Side-chain swaps in a nanobody modelled against ApaG

The nanobody covers a set of β-strands on protein ApaG from Alteromonadaceae, along with nearby loops and a short helix. This surface mixes nonpolar, polar and charged side chains. Every structure and outcome here is a computed prediction, and nothing has been measured.

Target sequence: MDNVDVEVKIDIQVETGYLEQHSVEEEQQYAFYYSIRIENLSDMPLQILRRYWLITDGDGDTKEVEGEGVIGKQPRLGPNQHFEYTSSAVIPTEVGVMQGSYTLSDDQGQLYQAEIPAFRLAKPSALH

Starting nanobody: EVQLVESGGGLVQAGGSLRLSCVASGIRLRLYELAWYRQPPGNERDWVATIHFDETFYADSVKGRFTVSRDNAKNTLYLQMNSLEPEDTATYYCWDENNSIWGQGTLVTVSS

Predicted starting complex, target first:
Amino acid sequence: MDNVDVEVKIDIQVETGYLEQHSVEEEQQYAFYYSIRIENLSDMPLQILRRYWLITDGDGDTKEVEGEGVIGKQPRLGPNQHFEYTSSAVIPTEVGVMQGSYTLSDDQGQLYQAEIPAFRLAKPSALH
Amino acid sequence: EVQLVESGGGLVQAGGSLRLSCVASGIRLRLYELAWYRQPPGNERDWVATIHFDETFYADSVKGRFTVSRDNAKNTLYLQMNSLEPEDTATYYCWDENNSIWGQGTLVTVSS
Repeated sequence: MDNVDVEVKIDIQVETGYLEQHSVEEEQQYAFYYSIRIENLSDMPLQILRRYWLITDGDGDTKEVEGEGVIGKQPRLGPNQHFEYTSSAVIPTEVGVMQGSYTLSDDQGQLYQAEIPAFRLAKPSALH
Repeated sequence: EVQLVESGGGLVQAGGSLRLSCVASGIRLRLYELAWYRQPPGNERDWVATIHFDETFYADSVKGRFTVSRDNAKNTLYLQMNSLEPEDTATYYCWDENNSIWGQGTLVTVSS
């Protein structure tokens, strides 16, 4: 008997930027925004339940963040629907990397993971 | 280390007002997505209000009665609660979405 593979397709696009006026550089608090667009390319509705972030700073130290929802919400995305949000991160170095995943559920309660590809956080002057 | 400490809870008559405070250390509140949750006796935590930058959001049950705000100079998040009802009785928690950190909670009791 052949297994039927269920394919979950989620498109994730990320934009970032440095928040100079919100940073406290003399206290090593470098603030960045990240804006995420999540699109459900699957043939079934999926609900975003949880998020996970691994944040690595310029010294190689890591911080993990995990919680329910995104920005206080658990959006349910039908096929070809998207959700956009902006949030922020503070790291102790002028550069860093974020990566992670979302946990999604279908209407039957089956769980799936959507990986968020690594993206860089960088103060513009630190790119020189 | 990030810490959030709530205060301002207490006993109040129905129709009264209270202002809750959440003092933060280890972070600058202005940068973070912050929320108030409440846990009524014997029930699960319910979302109450959220603030991120200058944008605010409220649960339907508290719209028009509660106001979330922050004072960046004091690194303090506030919840102004007006027209309190017995159903507002709960332990109120401050929540930092970005670091996944809860405060210890402050109890609000609204008597009829």

Residues are numbered sequentially along each chain, not by an antibody scheme. Each mutant carries swaps in the binder and is compared with the running best, initially the starting nanobody.

Mutant 1. H52Y+S100E changes binder His52 in CDR2, which rests against target Ser87, and binder Ser100 in CDR3, which hydrogen-bonds to the backbone of target Glu66. The mutant ranks lower. It has no reliable pose, so new contacts cannot be assigned. Both side chains grow and crowding is possible, but their effects are not separated.

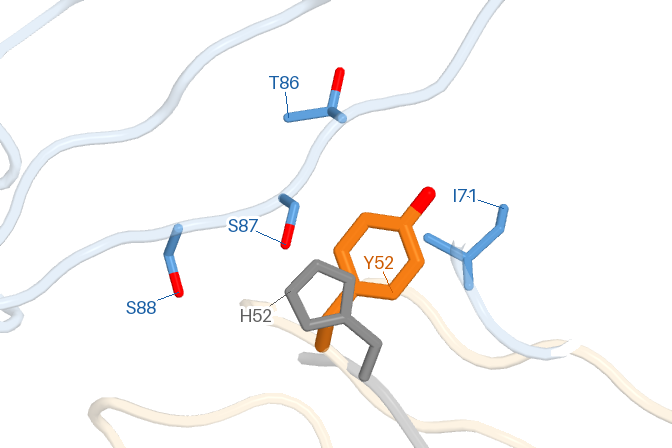
H52Y near target Ile71, Thr86, Ser87 and Ser88, with the old side chain gray, the new one orange and target residues blue. These views use one predicted model apiece and draw its polar contacts as dashes; the description keeps to bonds found in a majority of the models.

Mutant 2. F53L replaces a CDR2 ring that lies against target Leu19 and His22. The ranking is essentially unchanged, and the swap is not kept. Leucine reaches the same residues, while binder His52 gains a hydrogen bond to the backbone of target Ser88. A smaller nonpolar side chain apparently serves this patch about as well.

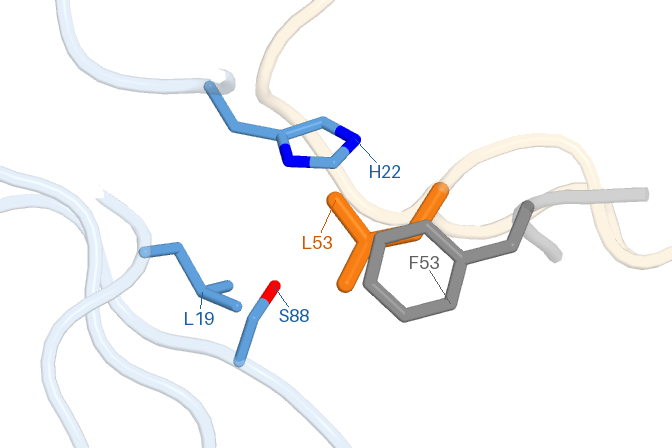
F53L beside target Leu19, His22 and Ser88.

Mutant 3. R28H+R30T alters the CDR1 arginines. Binder Arg28 contacts target Val24 and forms a salt bridge with target Glu27, while binder Arg30 only grazes target His22 and Val24. The modelled interaction gets weaker, and the binding position is uncertain. Losing the salt bridge may contribute, since histidine is shorter and mostly uncharged.

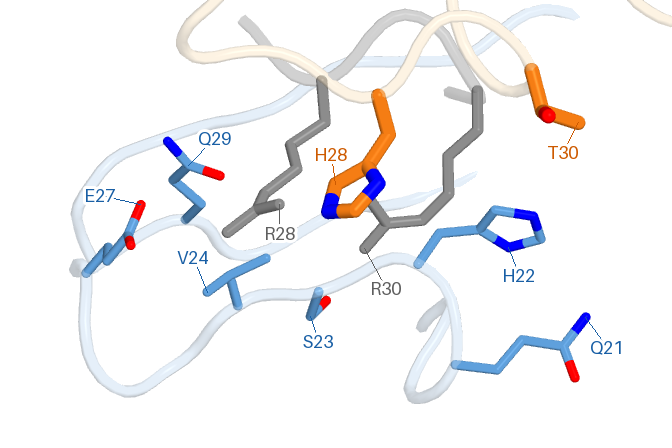
R28H+R30T with target His22, Val24, Glu27 and Gln29.

Mutant 4. R30S+Y32H changes the loosely engaged binder Arg30 together with binder Tyr32, which sits on target Val90. This pair ranks lower and yields no dependable pose. Histidine may cover the nonpolar valine less well than tyrosine, though either swap could be responsible.

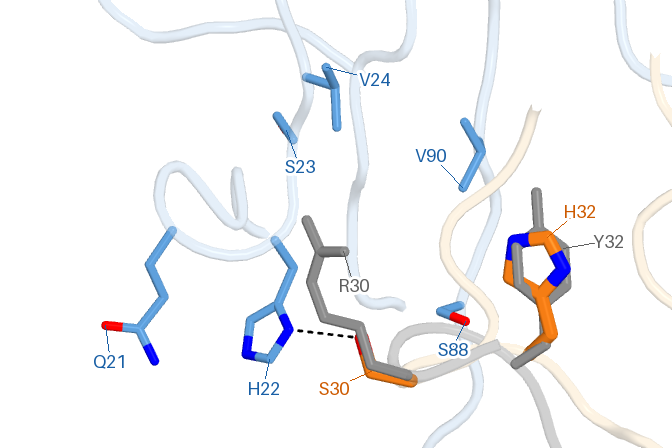
R30S+Y32H near target His22, Val24, Ser88 and Val90.

Mutant 5. H52Y alone changes the binder histidine that meets target Ser87. The modelled interaction weakens, with no trustworthy placement of the nanobody. Tyrosine is therefore unfavorable even without the swap at position 100, perhaps because its larger ring does not fit against the strand.

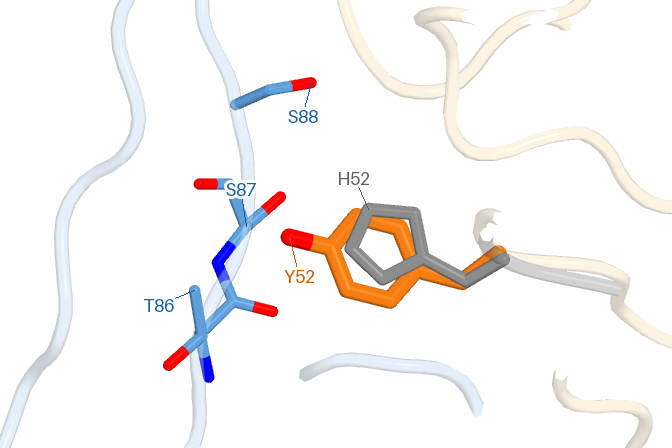
H52Y facing target Thr86, Ser87 and Ser88.

Mutant 6. R30E reverses the charge of the binder side chain that brushes target His22 and Val24. The mutant ranks about level with the running best and is set aside. Its pose is uncertain, but the outcome suggests that the arginine contributes little here.

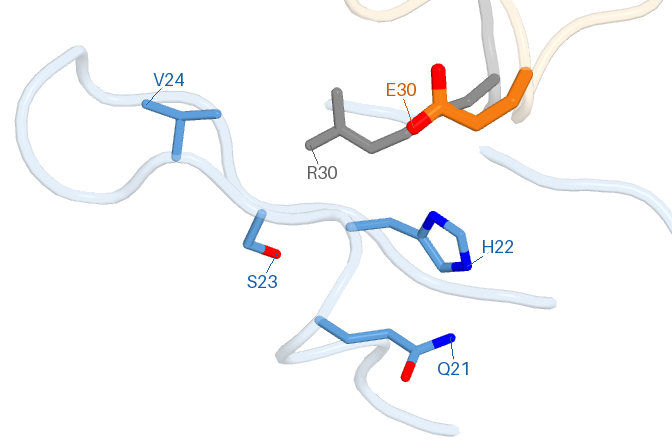
R30E alongside target Gln21, His22, Ser23 and Val24.

Mutant 7. H52V puts a small, branched side chain in place of the binder histidine against target Ser87. The modelled interaction gets much stronger, and this becomes the running best. Valine keeps the Ser87 contact. Binder Trp47 now meets target Lys73, binder Thr50 hydrogen-bonds to the backbone of target Ile71, and binder Phe53 reaches target Tyr33. Binder Glu97 loses its packing on target Arg51, and binder Asn98 its bond to the target's Ser88 backbone. Given the tyrosine result, reduced bulk probably lets CDR2 settle closer.

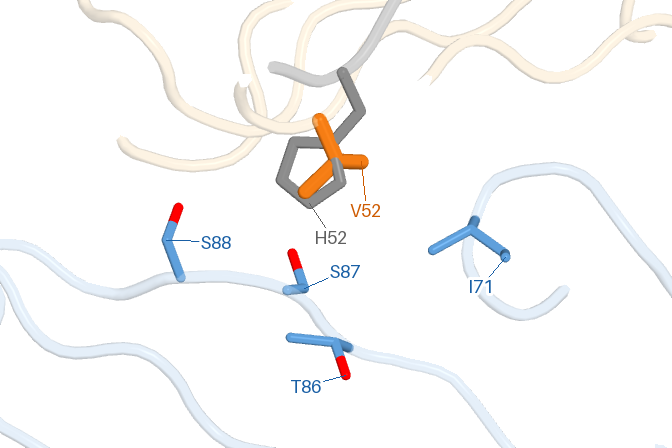
H52V with target Ile71, Thr86, Ser87 and Ser88.

Mutant 8. R30E+N98Q changes binder Arg30, now without a steady contact, and binder Asn98 in CDR3, which hydrogen-bonds to target Lys63 and both touches target Val90 and bonds to its backbone. The mutant ranks far higher, and both swaps are carried forward. Gln98 keeps the Val90 backbone bond and reaches target Ile55, while Glu30 just grazes target His22. Binder Asn99 takes up bonding to Lys63, and binder Leu31 and Glu97 regain packing on target Val90 and Arg51, respectively. Glutamine's extra length may help, but R30E was neutral only on an earlier background, so the credit remains unassigned.

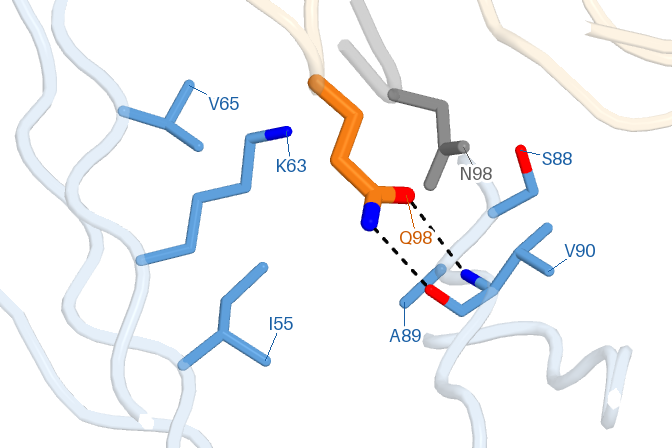
N98Q among target Ile55, Lys63, Val65 and Val90.

Mutant 9. R28F+T50N replaces binder Arg28, which lies on target Val24, and binder Thr50 in CDR2, which touches target Ile71 and hydrogen-bonds to its backbone. A much weaker modelled interaction results. Phe28 contacts target Val24 and Gln29, and Asn50 still touches Ile71 but lacks the bond. Binder Trp47 and Glu97 lose their packing on target Lys73 and Val65, respectively. The threonine hydroxyl may anchor this edge, although neither swap is tested alone.

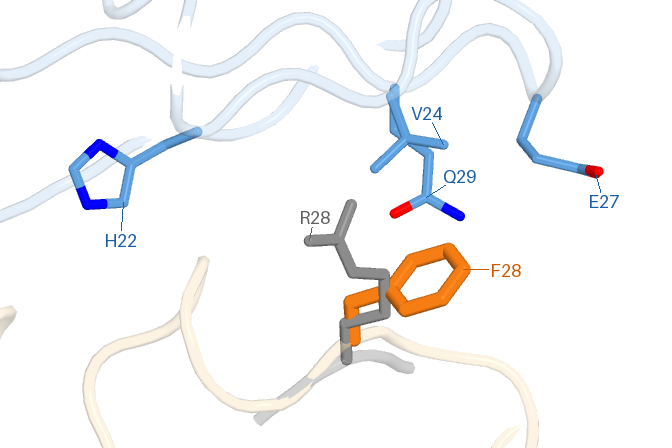
R28F near target His22, Val24, Glu27 and Gln29.

Mutant 10. L31I+T50W changes binder Thr50, the partner of target Ile71, and binder Leu31 in CDR1, which contacts target His22 and Val90 and makes a backbone hydrogen bond to target Ser88. The mutant ranks far lower, and no convincing pose emerges. Tryptophan may be too bulky, or isoleucine's branching close to the backbone may disturb the Ser88 bond.

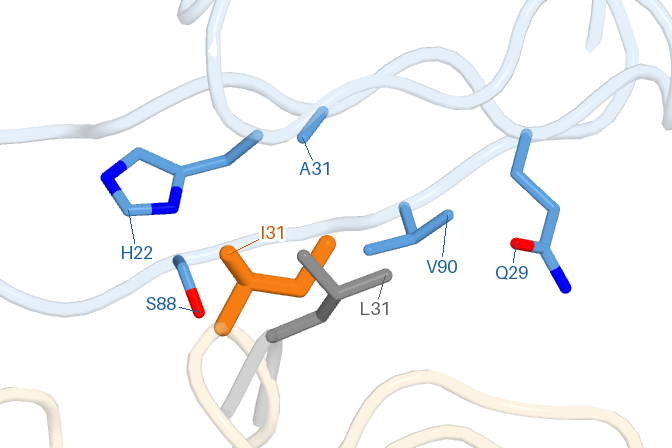
L31I beside target His22, Ala31, Ser88 and Val90.

Mutant 11. L31A+E97Y replaces the same binder leucine and binder Glu97 in CDR3, which lies against target Arg51 and Val65 and forms a salt bridge with Arg51. The modelled interaction gets stronger, making this the running best. Ala31 retains only the backbone bond to target Ser88. Tyr97 hydrogen-bonds to Arg51 and spreads over target Arg51, Trp53, Val65 and Gly67, while binder Glu30 now packs against and hydrogen-bonds to target His22. Broad ring contact plausibly outweighs the lost salt bridge, though the alanine may also help.

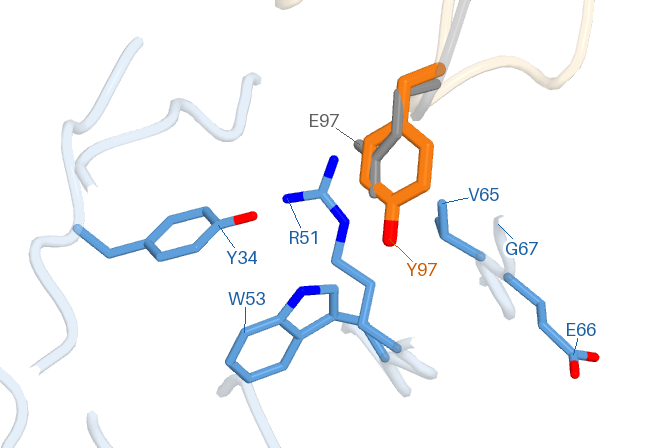
E97Y with target Arg51, Trp53, Val65 and Gly67.

Mutant 12. E33M+Y58L changes binder Glu33 in CDR1, which forms a salt bridge with target Arg51, hydrogen-bonds to target Ser87 and touches target Ile71. It also changes binder Tyr58 in CDR2, which skims target Lys73. The ranking falls sharply. Met33 keeps the Ile71 contact and gains a backbone bond to target Ser88, but loses both polar side-chain links, and Leu58 has no steady partner. Binder Tyr97 loses its bond to Arg51 and its contact with target Trp53. Removing the charge beside Arg51 is the likelier cause, but is not isolated.

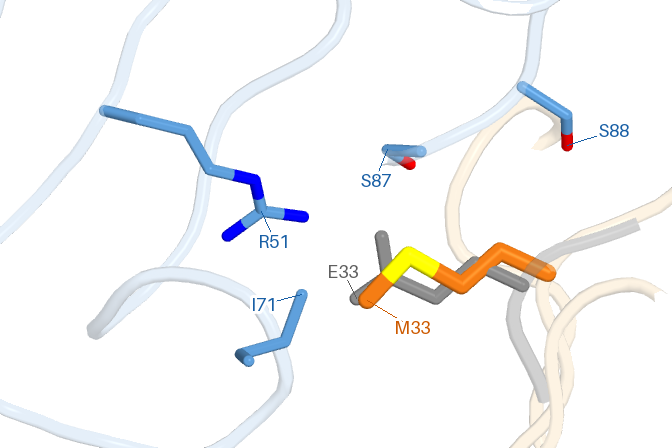
E33M near target Arg51, Ile71, Ser87 and Ser88.

Mutant 13. F53L+Y97F changes binder Phe53, now against target Leu19, His22, Tyr33 and Thr86 to Ser88, and removes the hydroxyl from binder Tyr97, which hydrogen-bonds to target Arg51. The modelled interaction is about as strong as before, and the running best stays. Leu53 touches only target Leu19 and Ser88. Phe97 loses the bond but covers the same patch plus target Glu66. Unless the swaps offset each other, the ring at 97 seems to matter more than its hydroxyl.

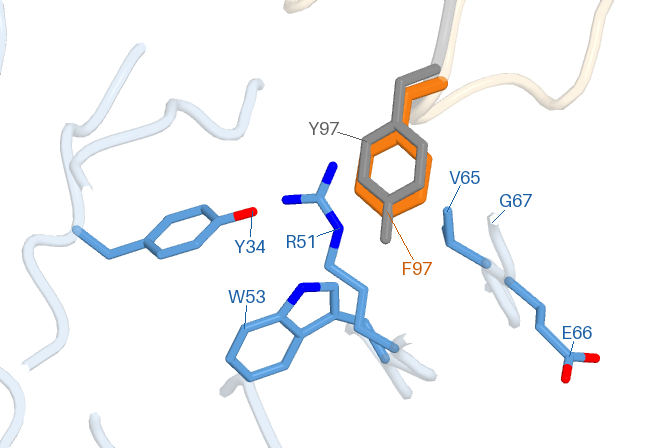
Y97F against target Arg51, Trp53, Val65, Glu66 and Gly67.

Mutant 14. Y32Q+Q98V replaces binder Tyr32, on target Val90, and binder Gln98, which meets target Ile55 and bonds to the Val90 backbone. This mutant ranks much lower. Gln32 still touches Val90, but Val98 makes only glancing contacts, and binder Glu30 loses its hold on target His22. Valine is short and lacks a hydrogen-bonding side chain, which could explain the drop, as could the missing ring at 32.

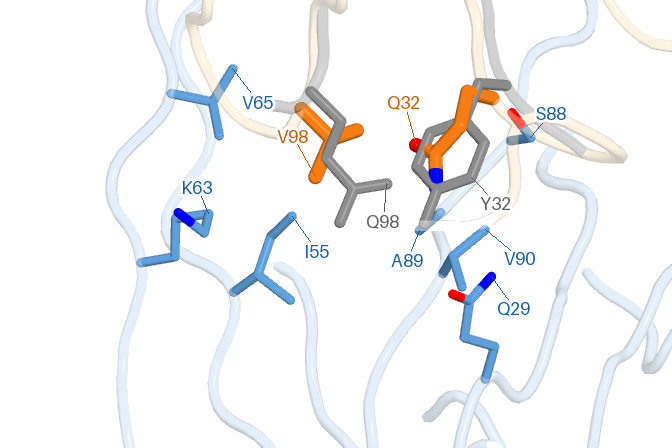
Y32Q+Q98V with target Gln29, Ile55, Lys63, Val65 and Val90.

Mutant 15. Y32R+Y97D puts charges in place of binder Tyr32, on target Val90, and binder Tyr97, on the patch around target Arg51 and Trp53. The modelled interaction gets weaker. Arg32 keeps the Val90 contact and hydrogen-bonds to target Gln29. Asp97 forms a salt bridge with Arg51 but gives up the ring's packing, and binder Glu33 loses its own bridge to Arg51. The new acid may simply displace the existing one as the arginine's partner.

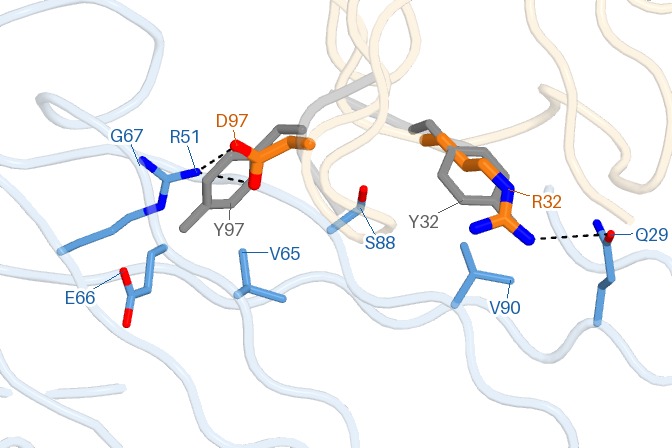
Y32R+Y97D near target Gln29, Arg51, Val65 and Val90.

Mutant 16. R28Q+Y32S shortens binder Arg28 and Tyr32, which rest on target Val24 and Val90, respectively. It ranks lower than the running best. Gln28 only brushes the region around Val24, and Ser32 leaves Val90 and barely reaches target Ser88. Reduced cover of the valines is a likely reason, even though binder Ala31 gains contact with target His22.

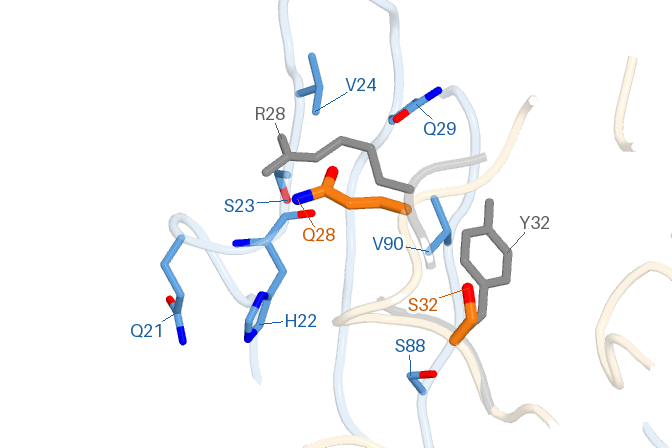
R28Q+Y32S with target His22, Val24, Gln29, Ser88 and Val90.

Mutant 11 is the best design overall, carrying R30E+L31A+H52V+E97Y+N98Q. It ranks far higher than the starting nanobody, and its predicted interface is confident.

Final nanobody: EVQLVESGGGLVQAGGSLRLSCVASGIRLEAYELAWYRQPPGNERDWVATIVFDETFYADSVKGRFTVSRDNAKNTLYLQMNSLEPEDTATYYCWDYQNSIWGQGTLVTVSS

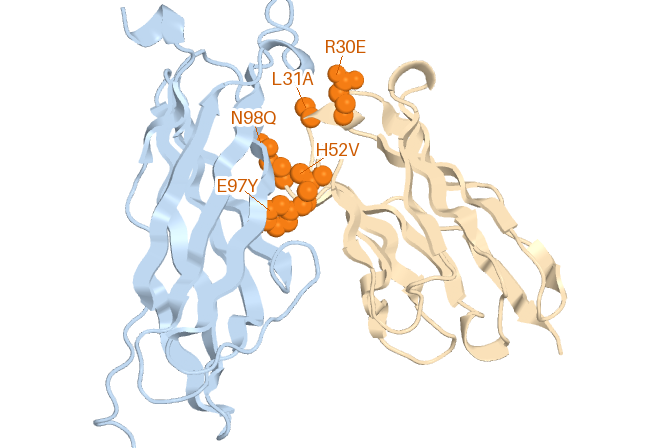
The whole final complex, with the target pale blue, the binder pale orange and side chains that differ from the start as orange spheres.

Against ApaG, the predictions favor a compact side chain at binder position 52, facing target Ser87, which is the only gain traced to a single swap. Beside it, binder position 53 accepts phenylalanine or leucine against target Leu19. Around target Arg51, the preferred arrangement is an acid at binder position 33 and an aromatic ring at 97 that also covers target Trp53 and Val65. Binder Thr50 and Gln98 supply hydrogen bonds to the target backbone at Ile71 and Val90, with binder Trp47 and Phe57 packing near target Lys73. In CDR1, binder Arg28 and Tyr32 cover the target's Val24 and Val90, Glu30 engages target His22, and alanine suffices at 31 for the backbone bond to target Ser88.

The predictions disfavor tyrosine at binder position 52. On the less direct evidence of paired swaps, they also argue against replacing binder Arg28, Tyr32 or Thr50, removing the acid at 33, trading the ring at 97 for aspartate, or putting a short nonpolar side chain at 98.